# Fitting a helical minibinder to a nucleotidyltransferase domain

The binder covers a mixed surface on a polymerase beta nucleotidyltransferase domain-containing protein from Actinomycetota. Helices contribute leucines, arginines and a tryptophan, while neighboring strands and loops add aspartates and further nonpolar side chains. The 70-residue binder meets this surface mainly through its fourth helix.

Target sequence: MRQNGNMLRSPDQVVAKISDQIRNVMESELQIRFAYLFGSISRGEERVGSDVDLAVFTKPRGTLLDDARLHNELVSALNREDVDLLMLDSAPLWLQYRVVAGRVVFSRDEHARIAFRQRVEQEFLDFRPYHDNYLKAVRERARQGVLSHG

Starting binder: MRERMKKLLKKADENADVFEVFLEVFPGMSPEEILRAVKDYMKSSDLSEDERLIYSLLYFDFKAYEKFLQ

A model of the two together, with the target as the first chain:
Amino acid sequence: MRQNGNMLRSPDQVVAKISDQIRNVMESELQIRFAYLFGSISRGEERVGSDVDLAVFTKPRGTLLDDARLHNELVSALNREDVDLLMLDSAPLWLQYRVVAGRVVFSRDEHARIAFRQRVEQEFLDFRPYHDNYLKAVRERARQGVLSHG
Amino acid sequence: MRERMKKLLKKADENADVFEVFLEVFPGMSPEEILRAVKDYMKSSDLSEDERLIYSLLYFDFKAYEKFLQ
Repeated sequence: MRQNGNMLRSPDQVVAKISDQIRNVMESELQIRFAYLFGSISRGEERVGSDVDLAVFTKPRGTLLDDARLHNELVSALNREDVDLLMLDSAPLWLQYRVVAGRVVFSRDEHARIAFRQRVEQEFLDFRPYHDNYLKAVRERARQGVLSHG
Repeated sequence: MRERMKKLLKKADENADVFEVFLEVFPGMSPEEILRAVKDYMKSSDLSEDERLIYSLLYFDFKAYEKFLQ
């Protein structure tokens, strides 16, 4: 492409293209109630080769294989290797909170999406001091590895 | 390693916190070592197509969690 740091010049255009591709995949998957883009792409910082960080809420909850098949469909549709697919029901609250600050890219059940966002925001704010301590502990366990079974 | 990979699938299927499952299954391994082990297992093992898809999802889930903890 032509411009300096192409994605930085047209962040809305990049998000719109990726969003259209995602919608095409999700339209046929009735259990998908809504989805968000988050991470660098939602902030307009996406570059060639950057991850696509996508989070979905399903109801009823599918199997692990269902999730894996959806992930594969997204990898193929986006023609990207680095697609992260987060299942919101399985994500910890601190990560859910980051997701709902992102960009809505699909919603078939807007009432459920708004209720989910409100619950996450309220729960996170209610427990913010505990979440800071929790994240510190999780980072420590991940960094050391060896001590995670103590 | 093969036993740990099978345990990973079983535990992840139980709808547990994926990041916690990885830390439980791979004690004494760094996140980078875990990611390499999963990727190598996917390439070198006689896995069904369904199993390969699941490991791919779990690989990227763990990678994303580790990224966003930073």

All structures and effects on binding described here are computed predictions, not measurements. Each candidate is made from and compared with the baseline, the best design so far.

## 1. A64R

With A64R, the binder likely ranks alongside the baseline. In helix 4, Ala64 rests against target Asp84. Arginine adds a salt bridge there and reaches target Leu86, but binder Lys67 loses its own bridge to that aspartate. One charge pair may simply replace another, and the edit is not kept.

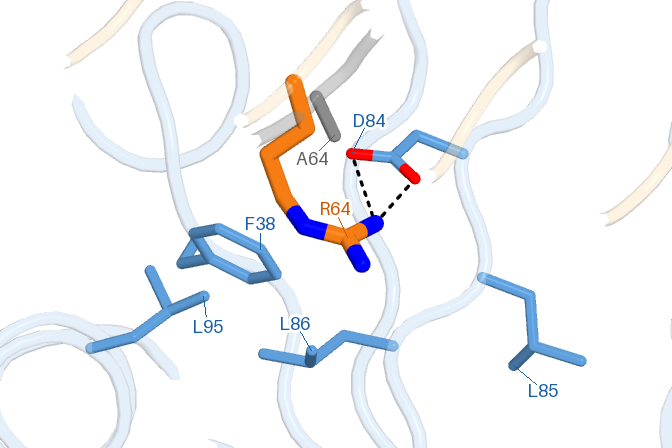
A64R near target Asp84 and Leu86, with the old side chain gray, the new one orange and target residues blue. Throughout, dashed lines are the polar contacts of just the one model drawn; some don't hold up in repeat predictions, and the text doesn't count them.

## 2. N15F, P27Y, D50Q, F68Y

Judged against the baseline, the candidate with N15F, P27Y, D50Q and F68Y has a far looser predicted hold. Positions 15 and 27 lie in binder loops. In helix 4, the edits remove the charge paired with target Arg69 and add a hydroxyl to the ring beside target Phe38 and Trp94. No reliable bound arrangement emerges to show which matters, and all are discarded.

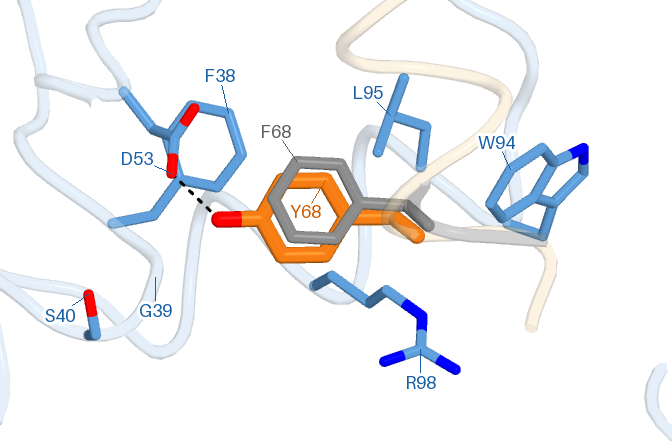
F68Y among target Phe38, Asp53, Trp94 and Arg98.

## 3. F60G, Y65Q

After F60G and Y65Q, the binder is predicted to hold the target more tightly than the baseline does. Both remove rings from helix 4. Gly60 gives up packing against target His71 and Asp82, while Gln65 keeps target Leu95 but leaves Leu86 and Pro92. Target Asp84 now pairs with binder Lys63 instead of Lys67. Less bulk may let the helix settle better, though neither edit can be credited alone. Both enter the baseline.

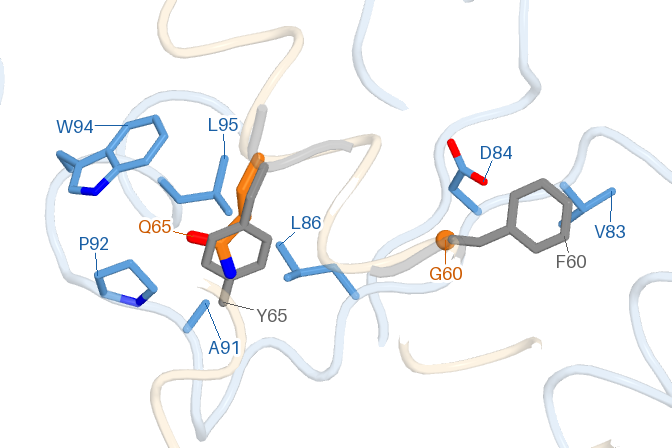
Y65Q and F60G with target Asp84, Leu86, Pro92 and Leu95.

## 4. L23I

The L23I candidate is expected to bind about as strongly as the baseline. In helix 2, Leu23 leans on target Arg141, which isoleucine only grazes. This contact appears to contribute little, and leucine stays.

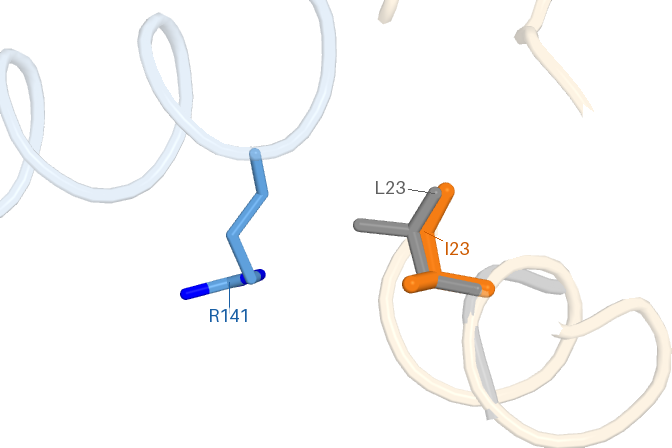
L23I beside target Arg141.

## 5. D17V, S30Q, S56L, G60R

Predicted binding after D17V, S30Q, S56L and G60R is on par with that of the baseline. The binder's loop residues Val17 and Gln30 make glancing contact at most. In helix 4, Leu56 meets target His71, and Arg60 forms salt bridges with target Asp51 and Asp84. Binder Lys63 loses those same partners, so the new charge may again be largely a substitute. None of the edits is kept.

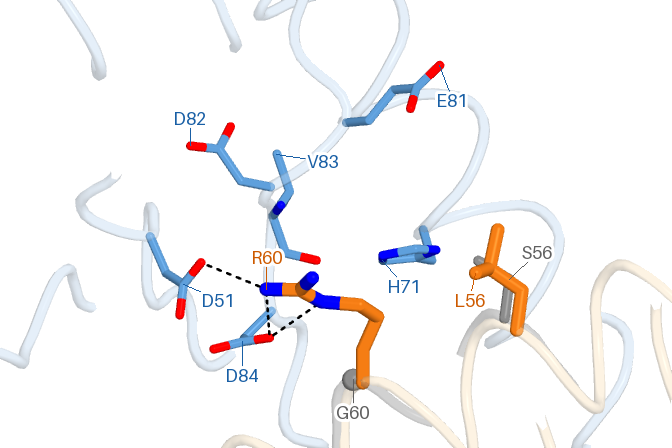
G60R and S56L with target Asp51, His71 and Asp84.

## 6. F68I

With F68I, the binder likely ranks above the baseline. Near the end of helix 4, isoleucine keeps the contacts with target Phe38 and Trp94, leaves Gly39, Asp53 and Leu95, and packs against Arg98 in place of a backbone hydrogen bond. Binder Ala64 and Lys67 regain target Asp84, and binder Asp61 meets target Leu86. A large ring seems to fit this site less well than a smaller side chain. F68I is carried forward.

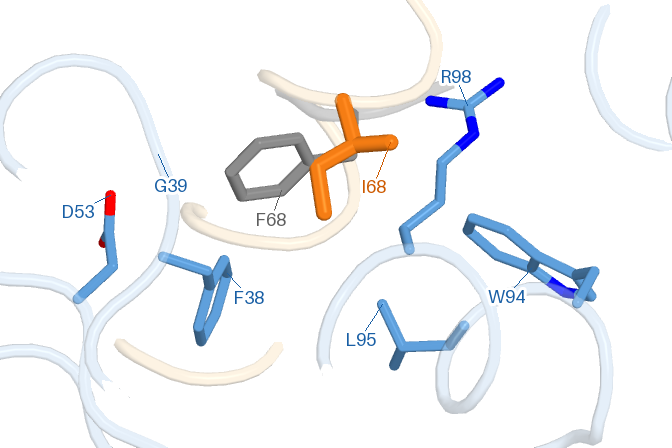
F68I among target Phe38, Trp94 and Arg98.

## 7. L23R

Judged against the baseline, the L23R candidate's modelled hold is neither firmer nor looser. Arginine abandons the leucine's contacts with target Arg141 and Ala142, and binder Phe19 and Glu20 lose contacts too. That this costs so little suggests that helix 2 is peripheral. The baseline stands.

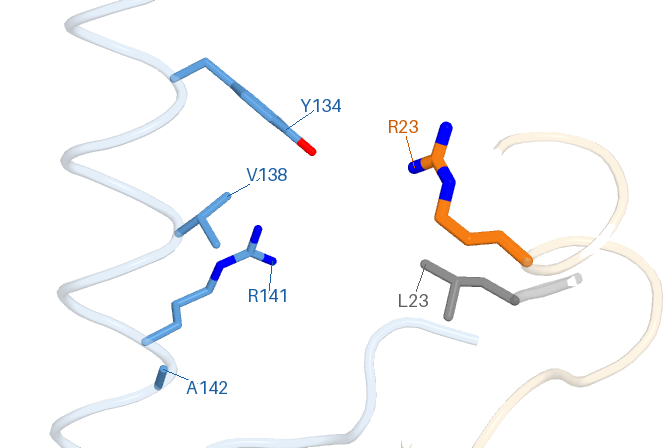
L23R with target Tyr134, Val138, Arg141 and Ala142.

## 8. D50E, D61E, I68F, L69I

After D50E, D61E, I68F and L69I, the binder is predicted to hold on more loosely than the baseline. Within helix 4, Glu50 and Ile69 preserve their predecessors' contacts, but Glu61 only brushes target Leu86. The restored ring returns to target Gly39 and Asp53, and binder Ala64 loses target Asp84. Candidate 6 makes the ring a likely cause, though the other edits may contribute. All are dropped.

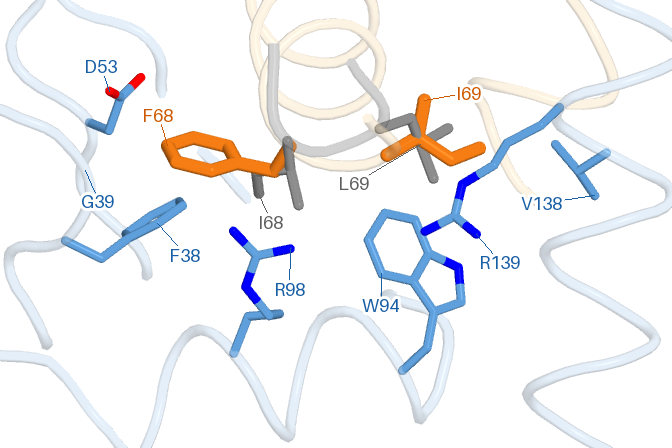
I68F and L69I with target Phe38, Trp94, Arg98 and Arg139.

## 9. A16P, L23R, L57Y, I68E

The candidate with A16P, L23R, L57Y and I68E is expected to bind more strongly than the baseline. Midway along helix 4, Tyr57 retains the leucine's contacts with target Asp67, Ala68, His71 and Leu85 and extends to Leu64 and Met87. Binder Glu68 still lies against target Phe38 and Trp94, while its carboxylate pairs with target Arg43 and Arg98.

Binder Pro16, in a loop, barely reaches the target, and binder Arg23 makes no lasting contact. Broader packing and matched charges on helix 4 are therefore plausible explanations, although this candidate cannot separate them. All four edits enter the baseline.

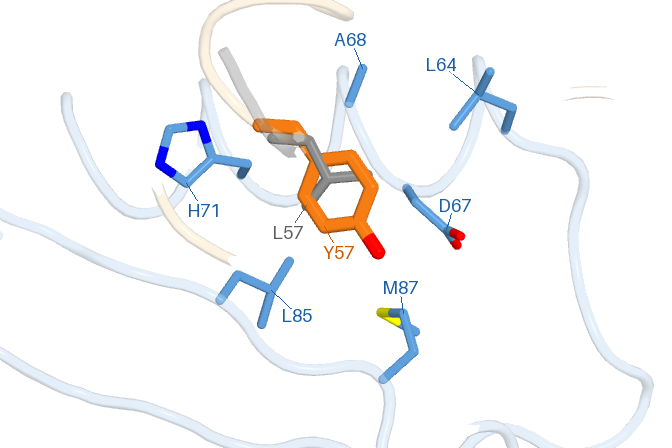
L57Y among target Leu64, His71, Leu85 and Met87.

## 10. L53M, I54D

Predicted binding after L53M and I54D is far worse than that of the baseline. Before the edits, helix 4 sets Leu53 against target Asn72, and Ile54 against target Leu64, Leu65 and Ala68. Afterward, the binder cannot be placed with confidence. Burying a carboxylate on that nonpolar patch is probably costly, but methionine may share the blame. Neither edit is kept.

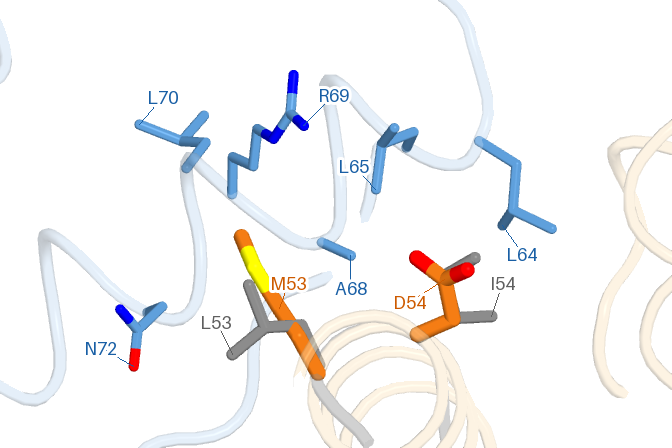
L53M and I54D laid onto the baseline's pose, near target Leu64, Leu65, Ala68 and Asn72.

## 11. D50L, Y57F, L58H, K63R

With D50L, Y57F, L58H and K63R, the binder likely ranks far below the baseline. These helix 4 edits remove the partner of target Arg69, strip the tyrosine's hydroxyl, put a polar ring near target Leu64 and reshape the charge facing target Asp51 and Asp84. Without a dependable complex, the cause remains unresolved. The baseline stands.

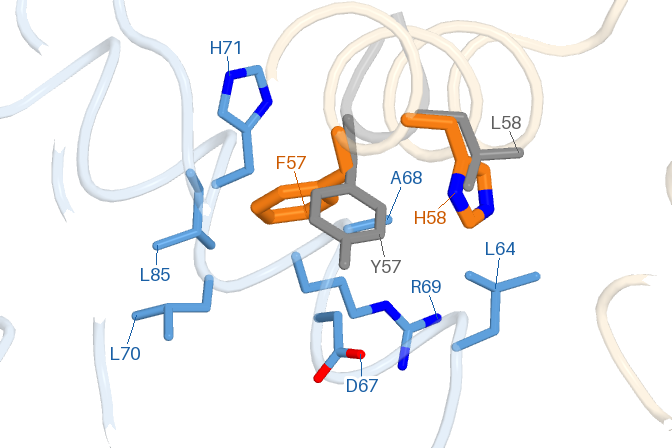
Y57F and L58H laid onto the baseline's pose, near target Leu64, His71 and Leu85.

## 12. D50I, I54M, Y57R, L69R

Judged against the baseline, the candidate with D50I, I54M, Y57R and L69R has a far looser predicted hold. Helix 4 again loses the acid facing target Arg69. Arginines also replace the tyrosine beside target Leu85 and Met87 and the leucine beside target Trp94 and Val138. Positive charge may suit these largely nonpolar sites poorly, but there is no trustworthy placement to check. The edits are discarded.

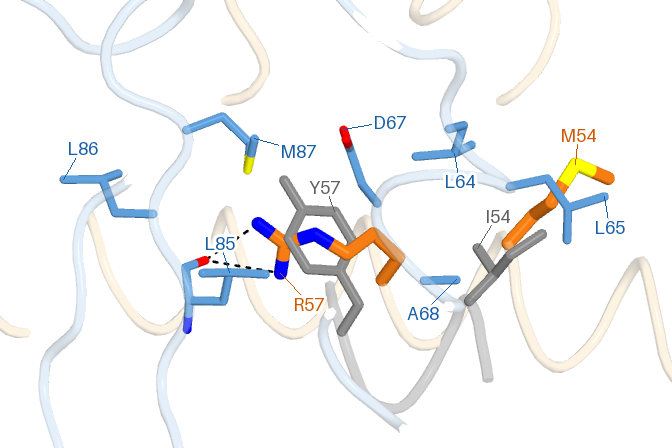
Y57R and I54M with target Leu64, Leu65, Leu85 and Met87.

## 13. P16Y, D17L, A64M, E68Y

After P16Y, D17L, A64M and E68Y, the binder is expected to grip more loosely than the baseline. The loop edits lie by target Ser90, and binder Met64 spreads onto target Asp53, Leu85 and Leu86. Binder Tyr68 packs widely and hydrogen-bonds to target Asp53, but forfeits the salt bridges to target Arg43 and Arg98. Binder Lys67 also loses target Asp84. The added packing apparently fails to repay these losses, and nothing is kept.

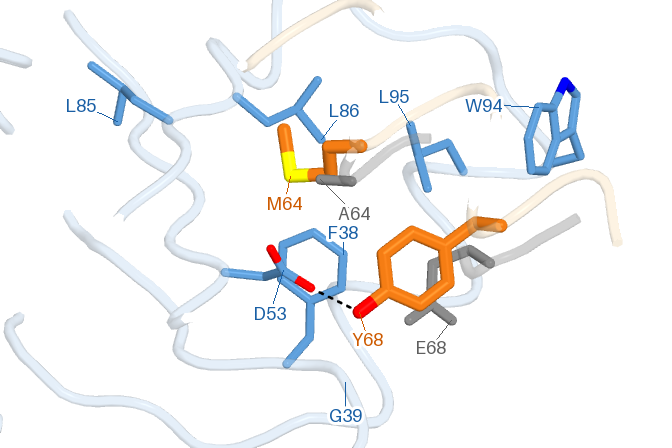
E68Y and A64M with target Phe38, Asp53, Leu86 and Trp94.

## 14. Y57L, Q65Y

The candidate with Y57L and Q65Y is predicted to bind less strongly than the baseline. Both restore starting residues in helix 4. Leu57 no longer reaches target Leu64 or Met87, and binder Tyr65 trades target Leu86 for Pro92 and Trp94. The result agrees with candidates 3 and 9 without isolating either position. Binder Tyr57 and Gln65 remain.

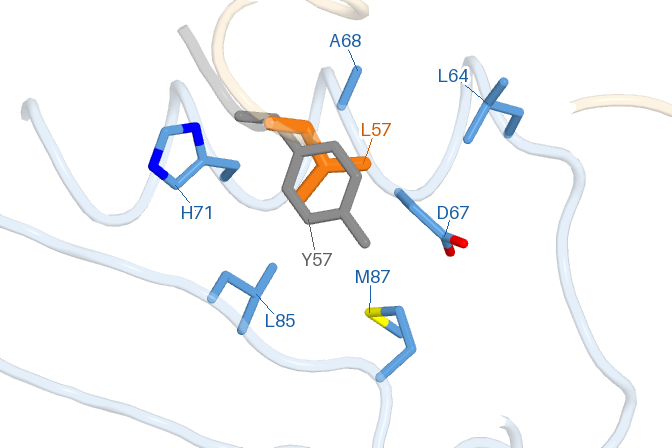
Y57L among target Leu64, His71, Leu85 and Met87.

## 15. A12G, D13S, D61L, Q65G

Computed binding after A12G, D13S, D61L and Q65G is worse than that of the baseline. Binder Ser13 and Leu61 make much the same contacts as before. Gly12 in helix 1 has less contact with target Leu64, and Gly65 in helix 4 gives up packing against target Leu86 and Leu95. The glycines may cost helix stability as well as contact. The edits are dropped.

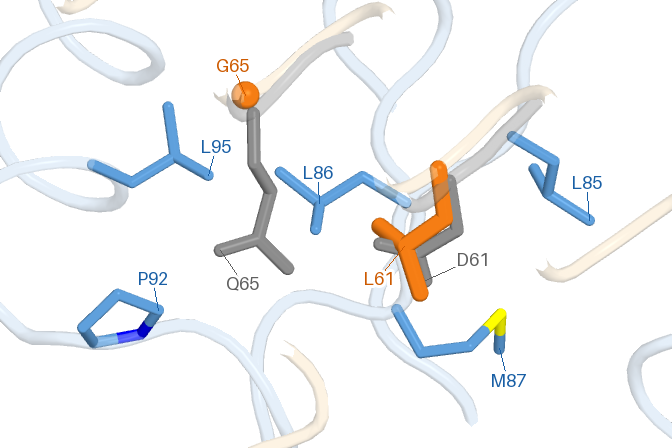
Q65G and D61L with target Leu86, Met87 and Leu95.

## 16. E68D

With E68D, the binder likely ranks below the baseline. Aspartate keeps the charge and the salt bridge to target Arg98, but is one methylene shorter and loses target Arg43 and Phe38. Binder Ala64 also parts from target Phe38 and Asp84. This isolated edit suggests that an acid here needs sufficient reach, and glutamate stays.

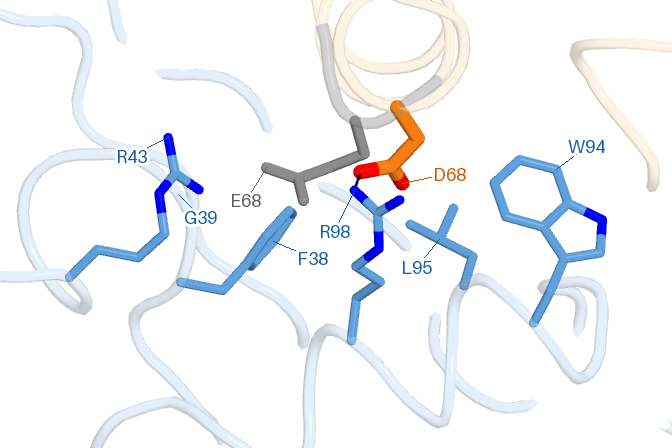
E68D with target Phe38, Arg43, Trp94 and Arg98.

## What this target wants from a binder

The best design is candidate 9, predicted to bind far better than the starting binder. It carries A16P, L23R, L57Y, F60G, Y65Q and F68E.

Final sequence: MRERMKKLLKKADENPDVFEVFREVFPGMSPEEILRAVKDYMKSSDLSEDERLIYSYLYGDFKAQEKELQ

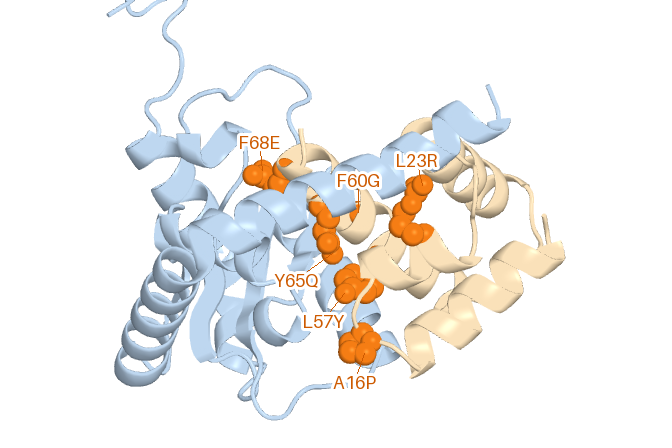
The final complex, with the target pale blue, the binder pale orange and side chains that differ from the start as orange spheres.

The predictions favor an interface carried by binder helix 4. Its early turns present Asp50 to target Arg69, Leu53 to target Asn72, and nonpolar Ile54 and aromatic Tyr57 to the patch around target Leu64 and Ala68. Farther along, modest side chains suffice: binder Ala64 and Gln65 cover target Phe38, Leu86 and Leu95, while binder Lys63 and Lys67 face the target's aspartates. At the tip, binder Leu69 rests on target Trp94 and Val138. Most of these preferences come from grouped edits and are tentative.

The clearest preference is at binder position 68, where the predictions favor glutamate, long enough to lie against the target's aromatic residues and reach its Arg43 and Arg98. They disfavor a ring or a shorter acid there. Less certainly, they argue against tyrosine or glycine at binder position 65, charge at 54, 57 or 69, and loss of the acid at 50. Extra arginines at 60 or 64 and edits at 23 bring no evident predicted gain.